The target was the RlpA-like protein double-psi beta-barrel domain-containing protein of Lentinus brumalis.

Target sequence: MRCYTLFFAVISAATFGCAQTISGGDATFHSSGLGSCGKSYSDADFVVAVDHATMSKYAGTITDPMRNPLCGRQMVITSPDNKVITVTVEDTCVTCSVGSVDLTRGAFQALAPLSVGIIHGISWTLV

Starting minibinder sequence: QELIYLIYLFFLKLDVEVSENQLKKAKAIIKYFKDEPELYKKANEFYEAAKKYLETGDEKEYEKKKKEFEKVMEKVIERLEQ

Here is the predicted structure of the unmutated complex.
Amino acid sequence: MRCYTLFFAVISAATFGCAQTISGGDATFHSSGLGSCGKSYSDADFVVAVDHATMSKYAGTITDPMRNPLCGRQMVITSPDNKVITVTVEDTCVTCSVGSVDLTRGAFQALAPLSVGIIHGISWTLV
Amino acid sequence: QELIYLIYLFFLKLDVEVSENQLKKAKAIIKYFKDEPELYKKANEFYEAAKKYLETGDEKEYEKKKKEFEKVMEKVIERLEQ
């Protein structure tokens, strides 16, 4: 877990939240369109739909999906063969298991050919 | 209530590319509409039309059931926002 504190940031920047790496999930791809964060995205955008359980955890008591604190945040995804991409959270994956993500085709293709279908054993960290 | 809206967004994106895997996902999540009987009915009809489209290419029935589902869903969302 990577944490940035106000003590270190007093020299140069604001306090950052703790980074947590989530491992063991799957990455799939999906069709683009209107996301739960309220923004429409295309297949070429590097966008991620995060599993509903994780989205709900960050929402806490917030019930409006467009107000979810994850909306607009960046996520770094590492494949099991150590390819790395950065994507923006713009959607919720209602069908994903905890720790799994659903990517735009453009983002998925940066990790593996679409013919692979599912990448097992990814890890990700929120930025 | 937000869950119903999230599932609606999933069904909107189903239209772009219908596959066996997406149909399995759609079937698994229709149960969340049980408390909205007309929505539940139209979601199942849309699912069946999508399945038939994948098997036979019957685009007309698919588009018809998609529009019917979207209309009912919009009414449900408007009611829940009151």
């Amino acid at each position: 877990m990577r944490c940035y504190t106000l003590f270190f940031a007093v020299i140069s920047a604001a306090t950052f939240g703790c980074a947590q790496t989530i491992s063991g999930g799957d990455a799939t791809f999906h069709s683009s369109g209107l996301g739960s964060c309220g923004k429409s995205y295309s297949d070429a955008d590097f966008v991620v739909a995060v599993d509903h359980a994780t989205m709900s955890k960050y929402a806490g008591t917030i019930t409006d999906p467009m107000r979810n604190p994850l909306c607009g945040r960046q996520m770094v995804i590492t494949s099991p063969d150590n390819k790395v991409i950065t994507v923006t959270v713009e959607d919720t994956c209602v069908t994903c298991s905890v720790g799994s993500v659903d990517l735009t085709r453009g983002a998925f293709q940066a990790l593996a050919p679409l013919s692979v279908g599912i990448i097992h054993g990814i890890s990700w960290t929120l930025v | 209530q937000e869950l119903i809206y999230l599932i609606y967004l999933f069904f909107l994106k189903l239209d772009v590319e219908v596959s066996e895997n997406q149909l399995k996902k759609a079937k698994a999540i229709i149960k969340y509409f049980k408390d909205e009987p007309e929505l539940y009915k139209k979601a199942n009809e849309f699912y069946e039309a999508a399945k038939k489209y994948l098997e036979t290419g019957d685009e007309k029935e698919y588009e018809k059931k998609k529009k019917e589902f979207e209309k009912v869903m919009e009414k449900v969302i408007e009611r829940l926002e009151q």

Nothing was tested at the bench, and all structures and effects on binding are a model's predictions.

The first candidate carried E17N, and its affinity was estimated to be close to that of the starting design. In a binder loop, E17 had formed a salt bridge with target R105, whereas the neutral asparagine only grazed target S31 and R105. The bridge appeared dispensable, and the starting design remained the template.

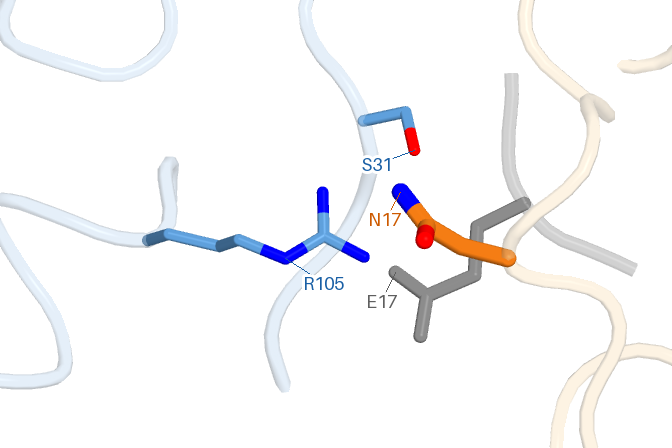
E17N near target S31 and R105, with the old side chain gray, the new one orange and the target's residues blue. Dashes in these pictures mark polar contacts in a single prediction; the text goes by what most predictions agree on, which may be fewer bonds.

The model suggested that E17N+F33L enhanced recognition of the target. N17 made no lasting target contact, and neither did phenylalanine or leucine at position 33 in the binder's second helix. Since E17N alone had made little difference, the gain probably depended on F33L, although the contacts did not explain it. This candidate became the template.

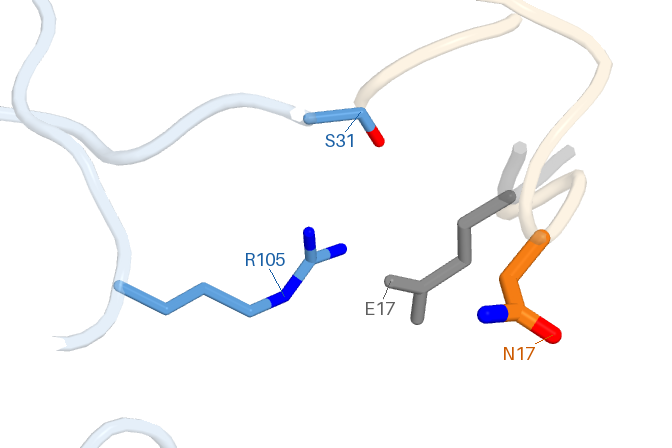
E17N in the double mutant, with target S31 and R105.

If L6W were made, binding would probably be severely compromised. L6, in the binder's first helix, had packed against target H52, T92 and V94, but with tryptophan the binder could not be placed with confidence. The indole may have been too bulky for a space that suited leucine.

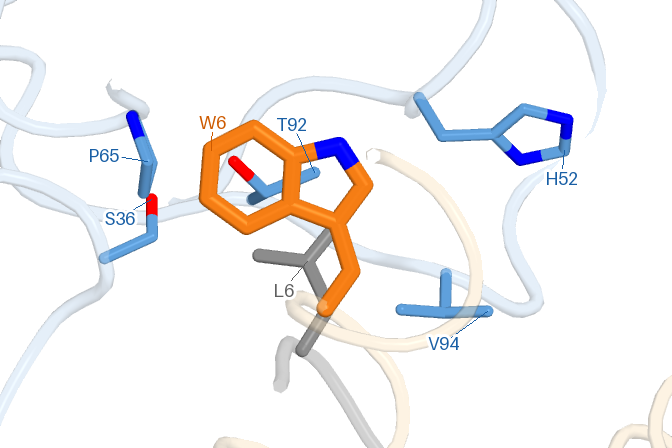
L6W among target S36, H52, P65, T92 and V94.

The L9I candidate's affinity was estimated to be far lower than the template's. L9, one helical turn further along, had rested on target L34 and S36, and its replacement left no reliable model of the complex. Isoleucine is as large as leucine but branches nearer the backbone, so shape seemed to matter here.

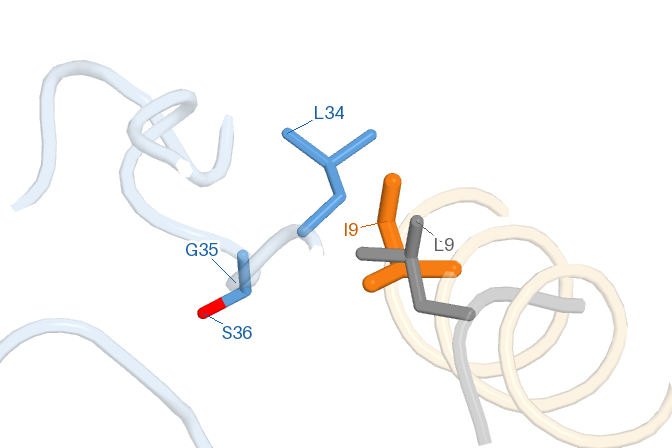
L9I beside target L34, G35 and S36.

According to the model, L9R+K13G+K25P greatly hindered recognition. Besides replacing L9, it removed two lysines from the binder. K13 had lain against target S32 and G33, with a hydrogen bond to the L34 backbone and a salt bridge to D91, while K25 had packed on target T95 and paired with D102. No convincing binding mode emerged. Glycine and proline also tend to destabilize helices, but no single mutation could be blamed.

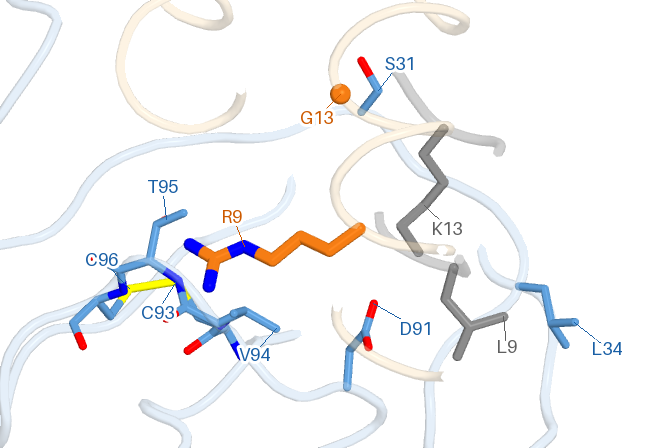
K13G and L9R laid onto the earlier pose, with target residues including S31, L34 and D91.

With I7M, binding would probably be much weaker. I7, in the first helix, had no steady contact with the target, yet methionine left the binder's placement uncertain. The contacts offered no explanation, though an effect on the binder's own packing was conceivable.

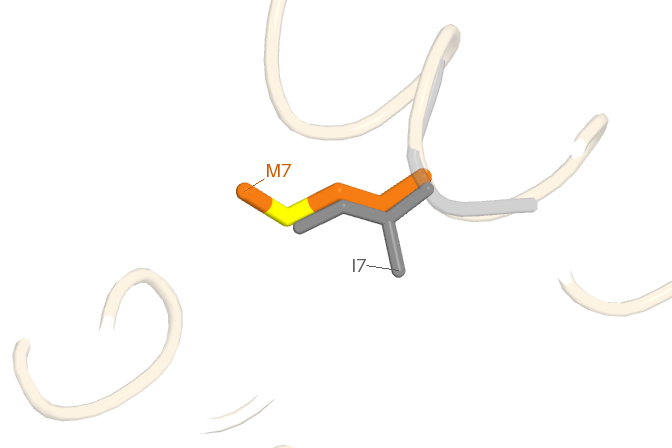
I7M, with no target residue near enough to be drawn.

Affinity was estimated to fall far below the template's with K25Y. The lysine had reached from the second helix to target T95 and D102, and the tyrosine candidate had no dependable pose. A rigid, uncharged ring presumably could not replace a flexible chain ending in a positive charge.

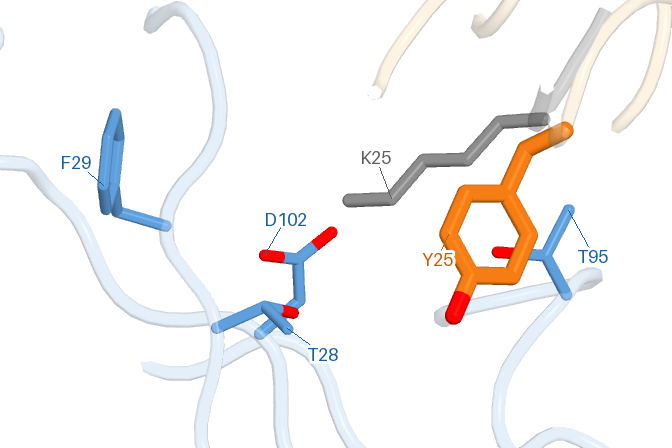
K25Y laid onto the earlier pose, with target T28, F29, T95 and D102.

The model indicated that Q22E improved recognition. Q22, in the second helix, had hydrogen-bonded to target S31, and glutamate kept that bond while adding one to the same residue's backbone. A carboxylate accepts hydrogen bonds through both oxygens, which may have suited this loop. The mutation was carried into the template.

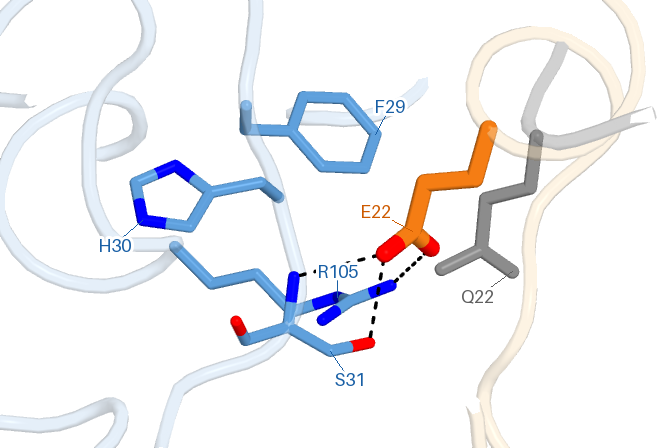
Q22E with target F29, H30, S31 and R105.

Were K25I introduced, binding would probably suffer badly. In place of the lysine's contacts with target T95 and D102, the model again found no credible arrangement. That aliphatic and aromatic replacements both fared poorly suggested that hydrophobic packing could not substitute for lysine's reach and charge.

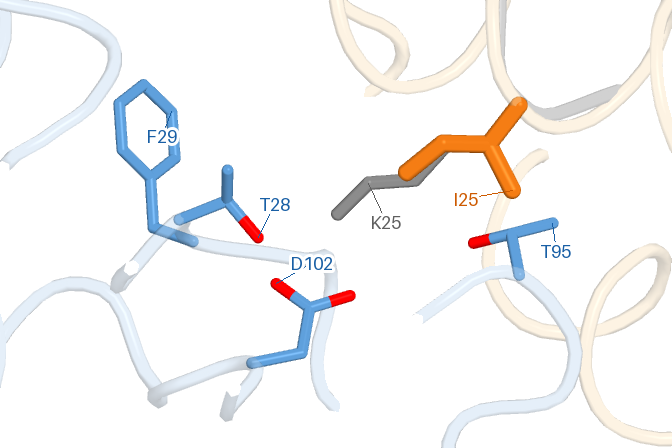
K25I laid onto the earlier pose, with target T28, F29, T95 and D102.

The I29M candidate's estimated affinity was far higher than the template's. Both side chains packed from the second helix onto target V94 and T95, so new partners did not account for the gain. The longer, unbranched methionine may have fitted the same surface more closely. This candidate became the template.

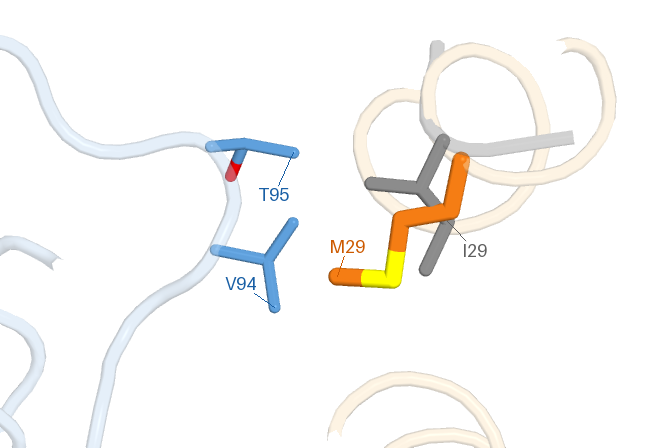
I29M against target V94 and T95.

The model suggested that K13F strongly impaired recognition. The lysine had packed along target S31, S32 and G33 while bonding to the L34 backbone and D91. Phenylalanine instead lay against target S36, with the binder in a different pose. A ring can supply neither polar interaction, and the shift implied that K13 helped fix the binder's position.

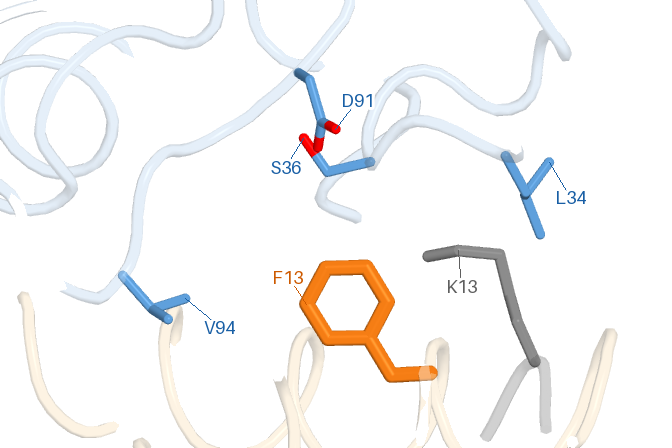
K13F, with the old binder laid onto the new pose, near target L34, S36, D91 and V94.

If K13T+V18R+E22S were made, binding would probably be greatly reduced. V18, in the binder's loop, had no persistent target contact, but the other mutations shortened well-connected side chains. K13 had engaged target L34 and D91, while E22 by now packed on target H30 and formed a salt bridge with R105 alongside its bonds to S31. The complex could not be modelled confidently. Threonine and serine probably lacked the necessary length and charge, although their effects could not be separated from that of V18R.

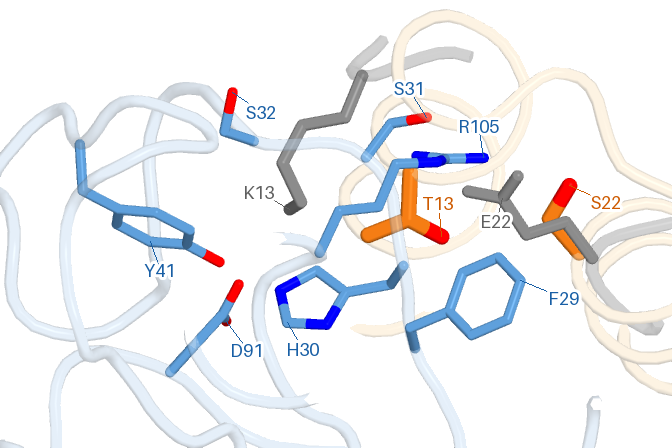
K13T and E22S laid onto the earlier pose, with target residues including H30, S31, D91 and R105.

For V16Y+Y32F+E70N, affinity was estimated to be higher than the template's. Binder positions 16, in the loop, and 70, in the fourth helix, had no stable target contact before or after. In the second helix, F32 just brushed target V94, which Y32 had not steadily touched. So light a contact hardly explained the result, and no mutation could be credited individually. All three entered the template.

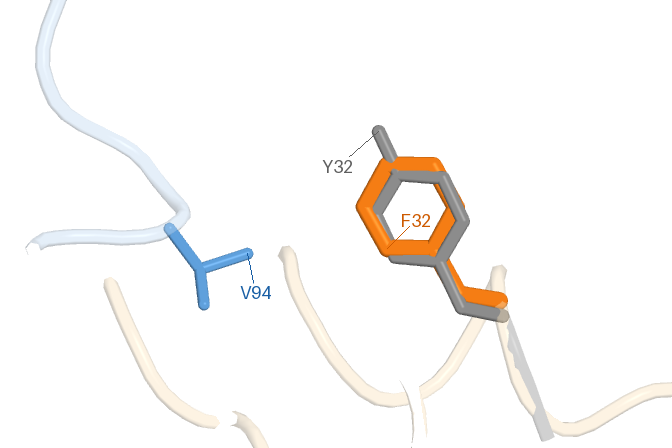
Y32F near target V94.

In the model, Y5W+E22Q hindered recognition. Y5, in the first helix, had packed on target P65, and tryptophan extended this contact to S36 and M66. Q22 still touched target H30 and hydrogen-bonded to S31, but lost the bond to its backbone and exchanged the R105 salt bridge for a hydrogen bond. The earlier result with Q22E made the lost carboxylate a plausible cause, though Y5W was never assessed alone.

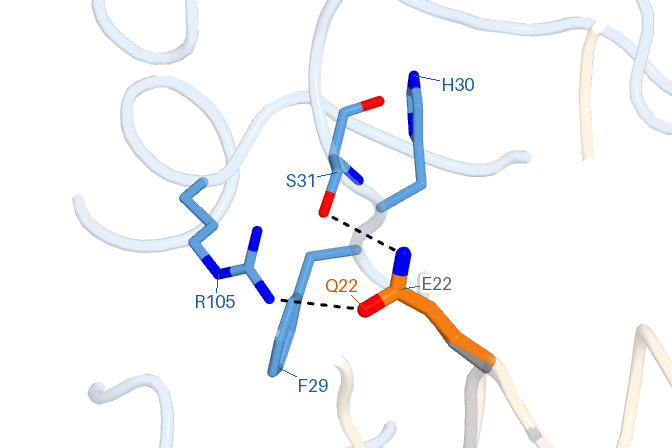
E22Q with target F29, H30, S31 and R105.

E22F would probably compromise binding severely. Glutamate's interactions with target H30, S31 and R105 gave way to a glancing contact with S31. The binder's N17 also lost a backbone hydrogen bond to target R105, and K25 its packing on target T28. A bulky nonpolar ring seemed both to mismatch this polar site and to disturb neighbouring contacts.

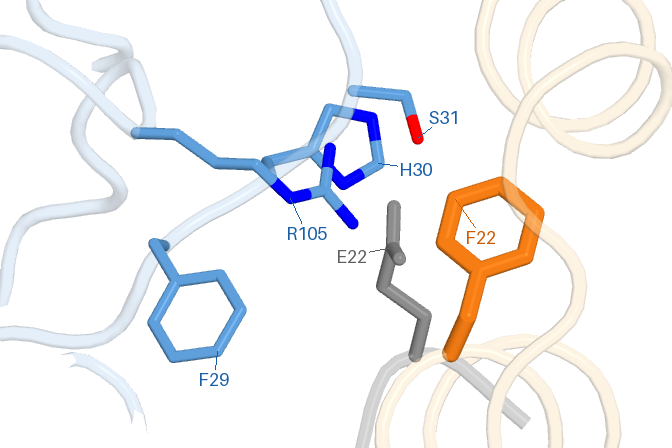
E22F with target F29, H30, S31 and R105.

The affinity of D15E+V18R was estimated to be far below the template's. In the binder's loop, E15 packed on target S31, which D15 had only skimmed. V18 had scarcely reached target R105, whereas R18 packed on it, made a backbone hydrogen bond with it and formed a salt bridge with target D43. Elsewhere, binder K25 gained a hydrogen bond to the target F29 backbone and F32 settled on target V94, but the N17 bond to R105 and the K25 packing on T28 were lost. These losses, and the positive charge of R18 close to that of R105, may have outweighed the gains, though neither mutation was isolated.

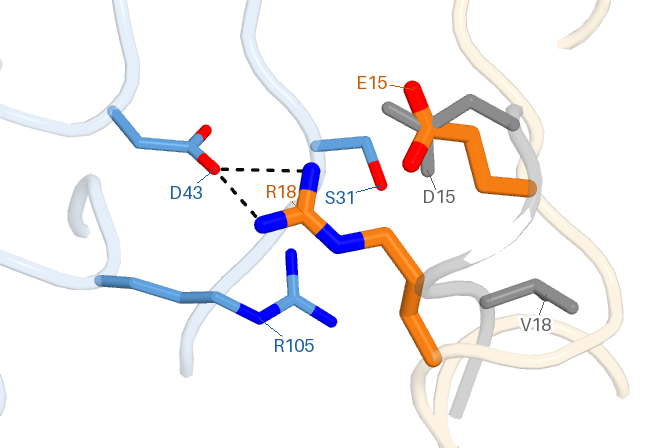
V18R and D15E with target S31, D43 and R105.

The best design overall carried V16Y+E17N+Q22E+I29M+Y32F+F33L+E70N. It was predicted to bind far better than the starting design, through a confidently modelled interface.

Final sequence: QELIYLIYLFFLKLDYNVSENELKKAKAMIKFLKDEPELYKKANEFYEAAKKYLETGDEKEYEKKKKEFNKVMEKVIERLEQ

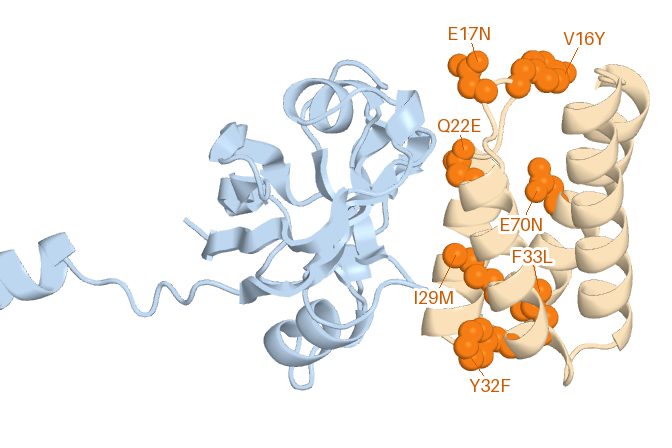
The final complex, with the target pale blue, the binder pale orange and side chains that differ from the start as orange spheres.

The predictions favored a binder that combined closely fitted hydrophobic side chains with well-placed charges. Leucine was preferred at binder position 6, against target T92 and V94, and at position 9, against L34 and S36, while methionine at position 29 suited V94 and T95. Binder L3 and Y5 added packing on target V94 and P65, respectively. The polar sites favored lysine at position 13 for target D91 and the L34 backbone, glutamate at 22 for S31 and R105, and lysine at 25 for D102 and T28. Position 17 needed no charge and bonded to target R105 through the backbone.

The same predictions argued against tryptophan at position 6, isoleucine at 9, methionine at 7 and uncharged replacements at 13, 22 or 25. Arginine at 18 was also suspect, though it was only tried alongside other mutations. Additional contacts did not by themselves improve predicted binding, whereas keeping the charged anchors and refining the fit around them did.